The target is a YCII-related domain-containing protein from Sphingomonadales.

Target sequence: MLIISLTYVAPVEGVDALLDEHVRWLKRGHEAGHFIAWGRKVPRTGGVIFAHGDRAAVEALASTDPFVANGVAEVEVIEFVPTFAAEGLERLTQ

Starting nanobody (VHH), numbered sequentially along the chain: EVQLVESGGGLVQPGGSLRLSCAASGRTSNTVRMAWYRQAPGKGRELVAGITVNGLTNYADSVKGRFTISRDNAKNTLYLQMNSLRPEDTAVYYCAASVAVSYDSGSRVRITFGYWGQGTLVTVSS

Co-folded model of the target and the binder:
């Protein structure tokens, strides 16, 4: 399991200008079987994506995010081994 | 750490072609993506095309079908083939590399814009 953590490094106007492209990128990542859940940080300072896949492949995919590619966000990729998932969330351990 | 040097810019007529090169040297093993950006006079820098370490490519809509990004891993060289050039393609073209930096004993990887070239000017004019 991988966590992609995005942190904005540009004014929100620059982030909003790329938001449609970013959402399309998220949907493509989901359709490809990599992104399984995502959301916005509270307060609005970035986003978080839960992902499956090979670590190097997910790192390369993260670098293509329009936010990252256009310099409005930094990204971190965190790998973890799920040791427990609640009933109904068993896909998090696959 | 990574040094990037562009070449191949110049003056060309509309409909013409150019091939840009970007030679990468130094420590290139942590590069996850290379890309071409451009900046026209009075405008912001925009992504033109990118290629990841595992071969995924992407293009700005304005250049799709006309430009091709490629990489020669043996020479550590990134290319941009530009066909059917238009006056609106006039810009300084920059090569960039995104790098992965591991920390916290490898538990975290940050991917940043690491390195940029100095740029090569492309002018498309009659």
């Amino acid at each position: 399991m991988l966590i992609i953590s995005l942190t904005y490094v540009a004014p929100v106007e620059g982030v909003d200008a790329l938001l449609d492209e970013h959402v399309r990128w998220l949907k493509r990542g989901h359709e490809a079987g990599h992104f399984i859940a995502w959301g916005r940080k509270v307060p609005r300072t970035g986003g978080v994506i839960f992902a499956h896949g090979d670590r190097a492949a997910v790192e390369a995919l993260a670098s293509t995010d329009p936010f990252v590619a256009n310099g409005v966000a930094e990204v971190e990729v965190i790998e973890f081994v799920p040791t427990f998932a609640a009933e109904g969330l068993e896909r998090l351990t696959q | 750490e990574v040094q990037l040097v562009e070449s191949g810019g110049g003056l060309v007529q509309p409909g013409g072609s150019l091939r840009l090169s970007c030679a990468a040297s130094g420590r290139t093993s942590n590069t996850v993506r290379m890309a071409w950006y451009r900046q026209a006079p009075g405008k912001g820098r925009e992504l033109v095309a990118g290629i990841t370490v595992n071969g995924l490519t992407n293009y700005a809509d304005s250049v799709k079908g006309r430009f091709t990004i490629s990489r020669d891993n043996a020479k550590n060289t990134l290319y941009l083939q530009m066909n059917s050039l238009r006056p609106e393609d006039t810009a300084v073209y920059y090569c960039a590399a995104s790098v992965a930096v591991s920390y916290d004993s490898g538990s975290r990887v940050r991917i940043t814009f690491g390195y940029w070239g100095q740029g090569t000017l492309v002018t498309v004019s009659s």

None of these binders has been made or assayed, so all structures and binding effects are predictions.

Step 1 combines R33Q, N54W and V109W. Binder R33 in CDR1 rests against target S63 and T64, and N54 in CDR2 grazes target A57 and A60. In CDR3, V109 lies against target E59 and pairs its backbone with target V77. Predicted binding is weaker, so the start remains the reference, the design each new mutation is built on. The model cannot place the variant reliably, and no single mutation can be blamed.

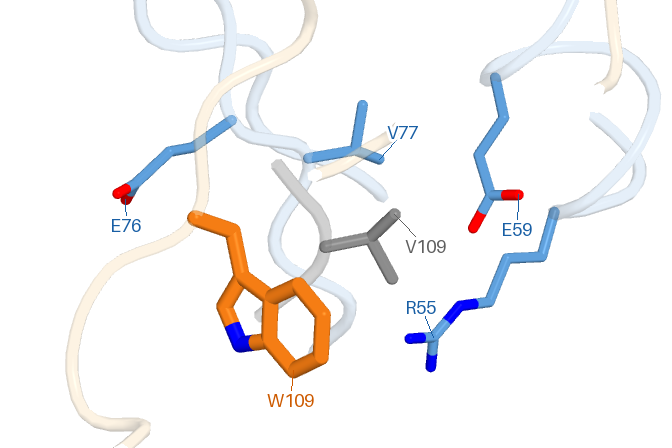
V109W laid onto the reference pose near target R55, E59, E76 and V77, with the old side chain gray, the new one orange and the target's residues blue. Dashes in these pictures mark polar contacts in a single prediction; the description keeps to bonds found in a majority of the models.

Step 2 is T52V, at a CDR2 threonine that sits against target A60. The mutation is computed to be highly unfavorable, and no dependable complex emerges. Valine has nearly the same shape, with a methyl in place of the hydroxyl, which suggests that the polar group matters.

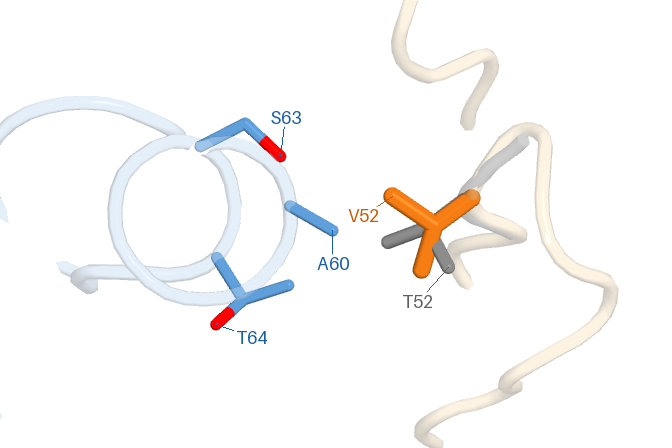
T52V with target A60, S63 and T64.

Step 3 makes V109Y alone, changing the valine that contacts target E59 and hydrogen-bonds to the backbone of target V77. By the model, this variant is much less likely to bind. Its placement is uncertain, but an aromatic ring may be too bulky where the two backbones meet.

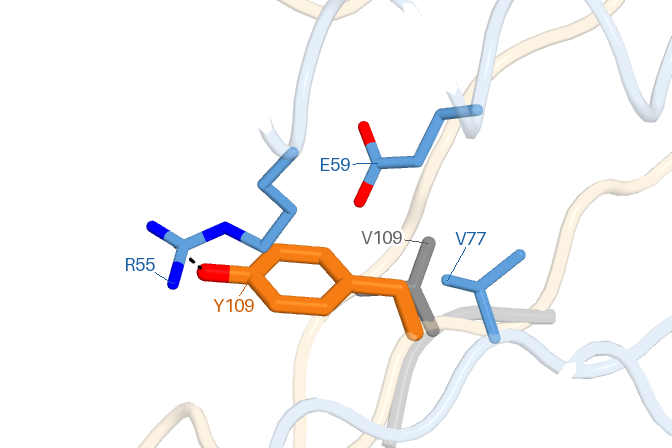
V109Y with target R55, E59 and V77.

Step 4 is I111V in CDR3. The isoleucine touches target E59 and S63 on a helix and target V75 on a strand, and shares a backbone hydrogen bond with that valine. Predicted binding weakens, and the model settles on no clear pose. Valine is just one carbon shorter, so isoleucine's full reach is probably useful for spanning helix and strand.

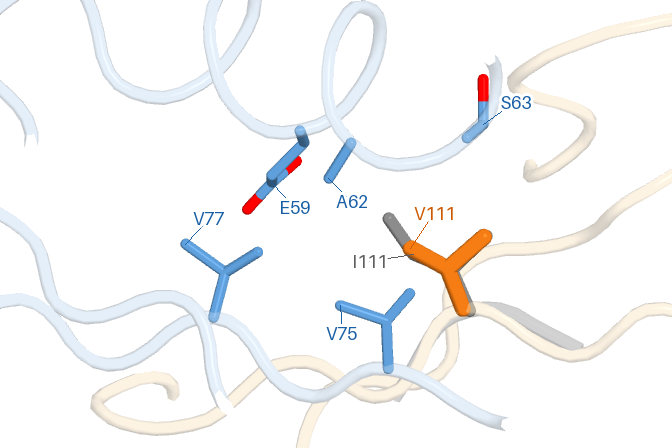
I111V among target E59, A62, S63, V75 and V77.

Step 5, F113I, replaces a CDR3 ring that lies against target V68, A69 and G71. Predicted binding is much stronger, and this variant becomes the reference. I113 only brushes target V68 and A69, so added contact does not explain the gain. Perhaps the ring crowds this spot, or a β-branched residue better supports an extended CDR3.

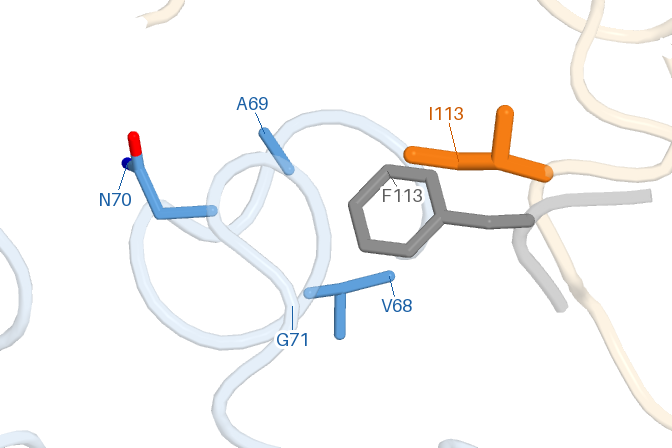
F113I beside target V68, A69, N70 and G71.

Step 6 is Y103L, at a CDR3 tyrosine that hydrogen-bonds to target E76. The change is computed to be favorable and joins F113I in the reference. L103 makes only glancing contact with that glutamate, while binder R110 regains close packing against it. One reading is that removing the tyrosine leaves room for a positively charged partner that suits the carboxylate better.

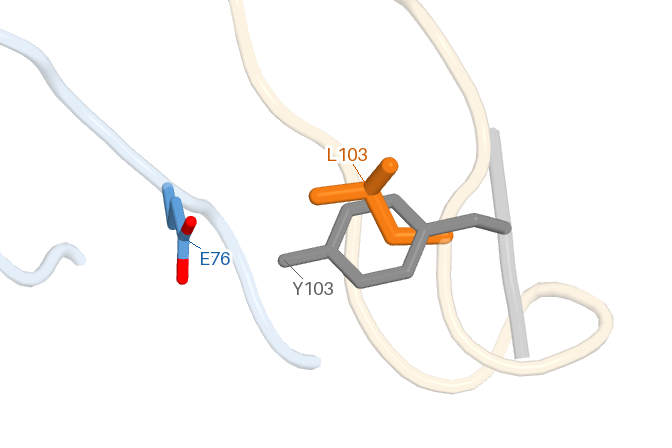
Y103L next to target E76.

Step 7 brings together V53Q, R108D and R110Y. V53 in CDR2 skims target A60, both CDR3 arginines form salt bridges with target E76, and R108 also leans on target I78. The model finds binding far less likely and offers no reliable pose. Removing two positive charges and adding a negative one near a glutamate is the likely cause, though the mutations are not separated here.

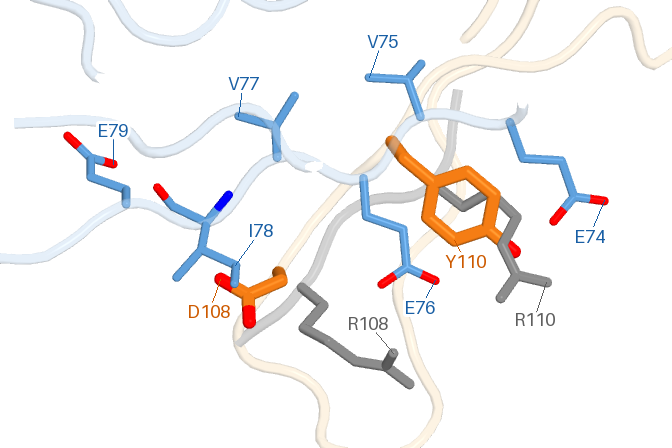
R108D and R110Y laid onto the reference pose along target residues E74 to E79.

Step 8 tries R33K, N54I and G106I. R33 lies on target S63 and T64, N54 is at the fringe of target A57 and A60, and G106 in CDR3 just reaches target R55. Predicted binding is much weaker. K33 keeps only target S63, and binder R110 loses its packing on target E76. These losses may outweigh several gains, including I54 settling against both alanines and a backbone hydrogen bond from I106 to target R55.

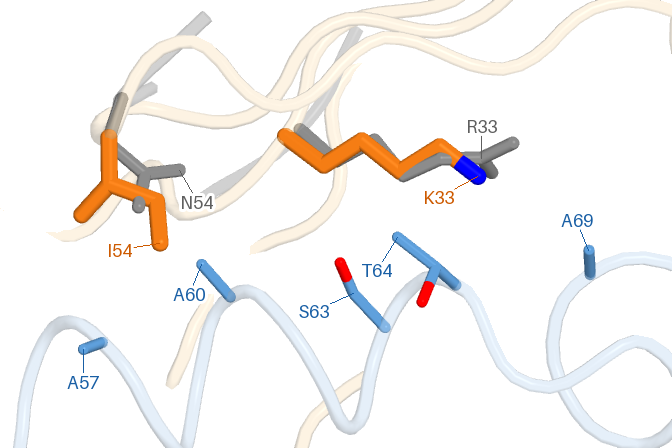
R33K and N54I with target A57, A60, S63, T64 and A69.

Step 9 is L56I, at a CDR2 leucine in light contact with target L61 and T64. Predicted binding is essentially unchanged, and the reference stays as it is. I56 grazes only target L61, consistent with a peripheral position that accepts either isomer.

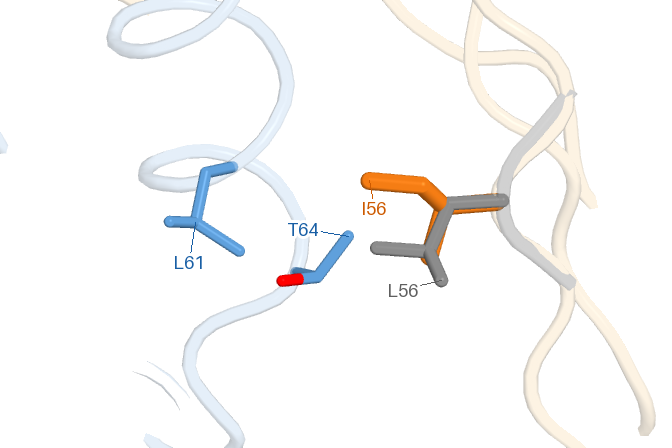
L56I near target L61 and T64.

Step 10 takes R110Y by itself, replacing an arginine that both lies against target E76 and forms a salt bridge with it. The mutation is computed to be unfavorable. Tyrosine keeps the packing but cannot pair charges, and binder R108 loses its hold on target I78. Covering the glutamate therefore seems a poor substitute for complementing its charge.

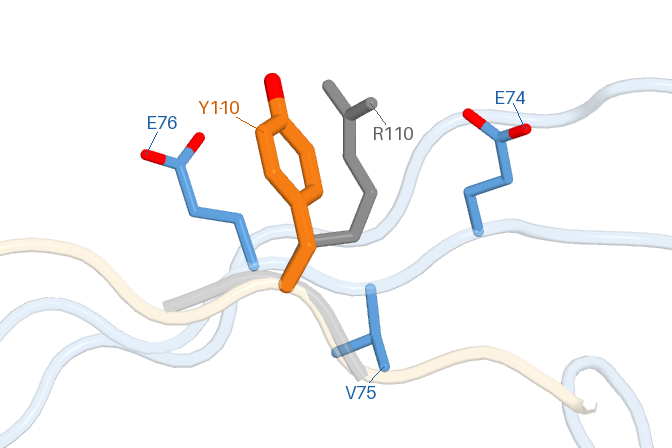
R110Y with target E74, V75 and E76.

Step 11 combines V32W, L56F and I113M. All three existing contacts are faint: V32 in CDR1 with target A60 and S63, L56 with target L61 and T64, and I113 with target V68 and A69. This variant is much less likely to bind, by the model, and has no trustworthy pose. There may be too little room for new aromatic rings, though the methionine could also contribute.

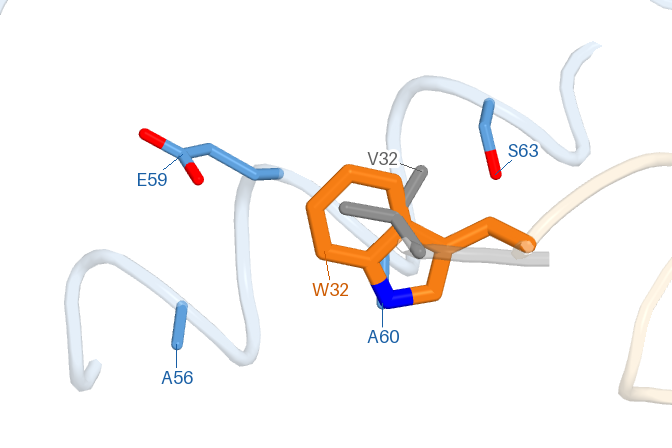
V32W facing target A56, E59, A60 and S63.

Step 12, R33H, changes the arginine lying across target S63 and T64. Predicted binding is weaker. H33 contacts target A60 instead, and the framework contacts shift: binder Y37 trades its hydrogen bond to the backbone of target A69 for packing, binder R45 gains a backbone hydrogen bond with target N70, and binder L47 meets target T64. These additions apparently do not make up for arginine's reach.

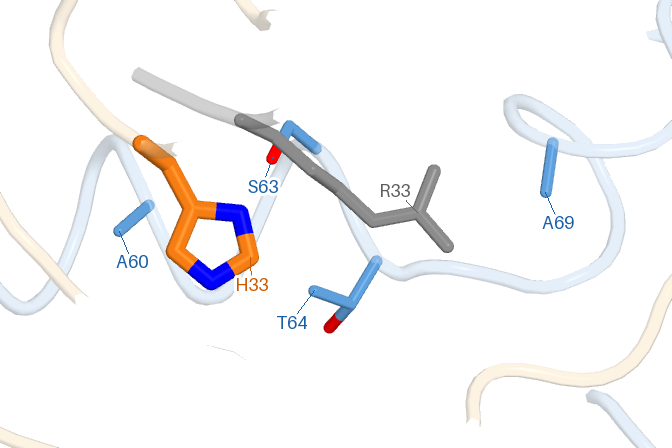
R33H with target A60, S63, T64 and A69.

Step 13 makes R108S, R110K and I111P, altering both salt bridges to target E76 and the residue paired with target V75. The set is computed to be strongly unfavorable, with no well-defined complex. Proline has no backbone NH for strand pairing and serine has no charge, so either could plausibly do harm.

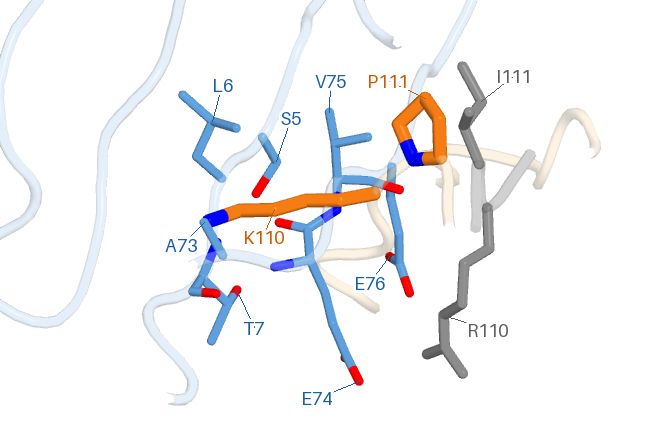
I111P and R110K laid onto the reference pose near target residues S5 to T7 and A73 to E76.

Step 14 is V109R, at the valine beside target E59 and V77. Predicted binding is far weaker, and the binder cannot be placed with confidence. A nearby glutamate might seem to invite arginine, but this position probably needs a compact side chain more than a complementary charge.

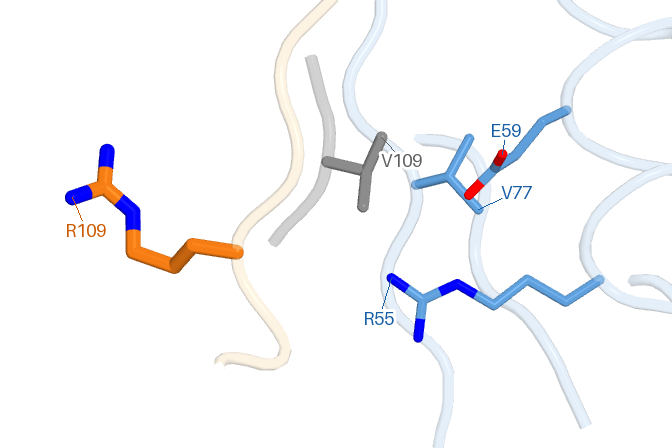
V109R laid onto the reference pose with target R55, E59 and V77.

Step 15 is I111N, at the isoleucine nestled among target E59, S63 and V75. The model rates binding as much less likely and yields no convincing pose. Asparagine is roughly similar in size but polar, so this result and I111V together suggest that both hydrophobicity and length count.

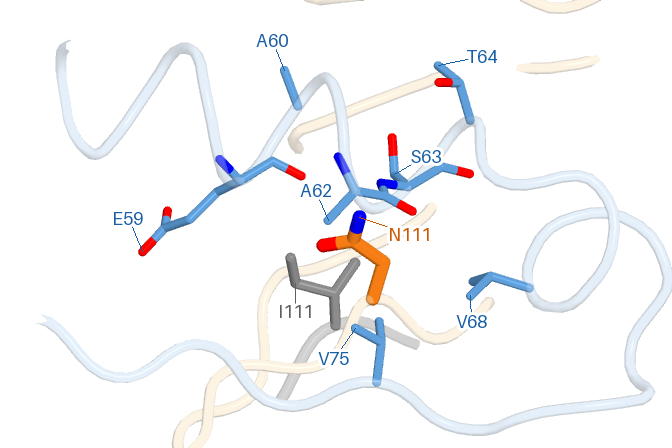
I111N laid onto the reference pose among target residues including E59, A62, S63 and V75.

Step 16 groups R33K, N54E and V109I. In the reference, R33 contacts target S63 and T64, N54 skims target A57 and A60, and V109 sits against target E59. The combination is computed to be very unfavorable. K33 hydrogen-bonds to the backbone of target S63 but loses target T64, and E54 touches target A57 while approaching the negative charge of target D54. I109 keeps its backbone pairing but packs against target R55 instead. Charge repulsion or either change in packing could be responsible.

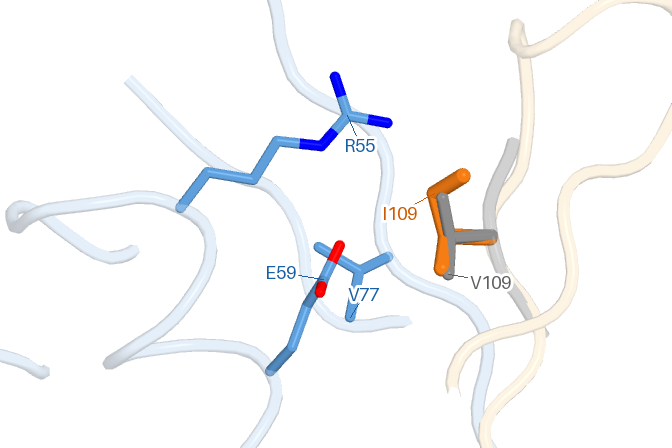
V109I with target R55, E59 and V77.

Step 17 combines L56I, A100V and S102P. L56 lightly touches target L61 and T64, while in CDR3, A100 just reaches target E59 and S102 has no lasting target contact. Predicted binding is stronger, and all three mutations enter the reference. V100 now presses against target E59 and binder V109 adds packing on target V77, while I56 and P102 make no consistent contact. Since L56I alone was neutral, the gain more likely comes from valine filling space, proline stiffening the loop, or both.

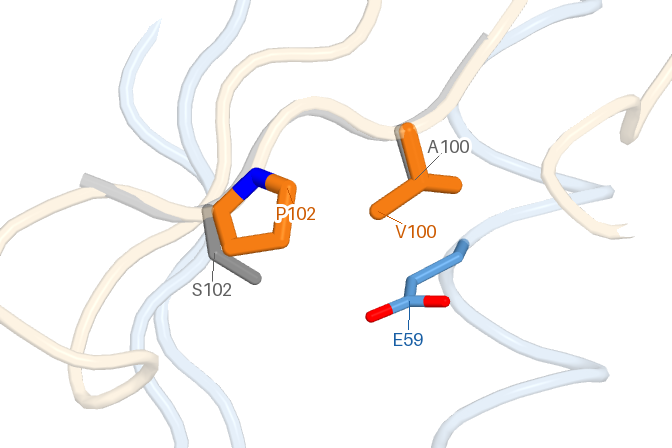
A100V and S102P with target E59.

Step 18 is R33A, shortening the side chain that covers target S63 and T64. Predicted binding is much weaker. A33 retains only a trace of contact with target S63, and binder D61 ends up near the like-charged target E21. As with histidine, the likely problem is that the replacement cannot cover both helix residues. The reference keeps R33.

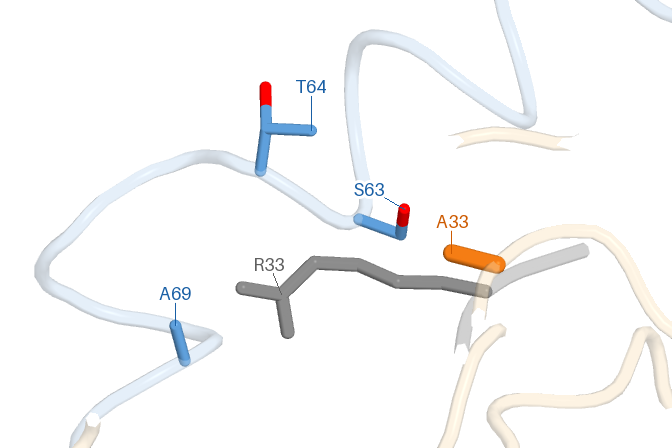
R33A with target S63, T64 and A69.

The best design is the reference from step 17, carrying L56I, A100V, S102P, Y103L and F113I. Its predicted binding is much stronger than the start's, and its interface is modelled with confidence.

Final sequence: EVQLVESGGGLVQPGGSLRLSCAASGRTSNTVRMAWYRQAPGKGRELVAGITVNGITNYADSVKGRFTISRDNAKNTLYLQMNSLRPEDTAVYYCAASVVVPLDSGSRVRITIGYWGQGTLVTVSS

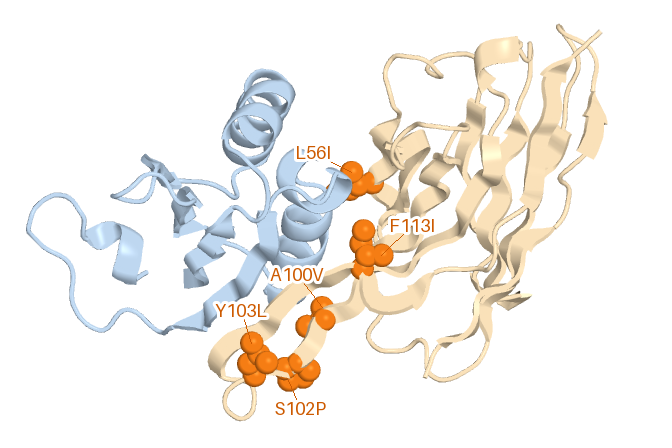
The whole final complex, with the target pale blue, the binder pale orange and the side chains that differ from the start as orange spheres.

Against this target, the predictions favor a CDR3 that pairs backbone to backbone with target V75 and V77, using closely fitted hydrophobic residues: valine at binder position 109 and isoleucine at 111. They also favor arginines at 108 and 110 to complement target E76, with the more direct evidence for 110. On the target's helical surface, the preferred partners are a long arginine at 33 across target S63 and T64 and a small, polar threonine at 52 against target A60. Framework Y37, never varied, adds a hydrogen bond to the backbone of target A69.

Around that core, the model prefers leucine at binder position 103 and isoleucine at 113 to the original aromatics, and it favors V100 and P102 as part of a combined change. The things to avoid are larger side chains at 109, shorter or polar ones at 111, and loss of the arginine at 33 or the hydroxyl at 52. On the weaker evidence of combined mutations, also avoid proline in the paired strand, acidic residues near target D54 or E76, and bulky rings at binder positions 32 and 56.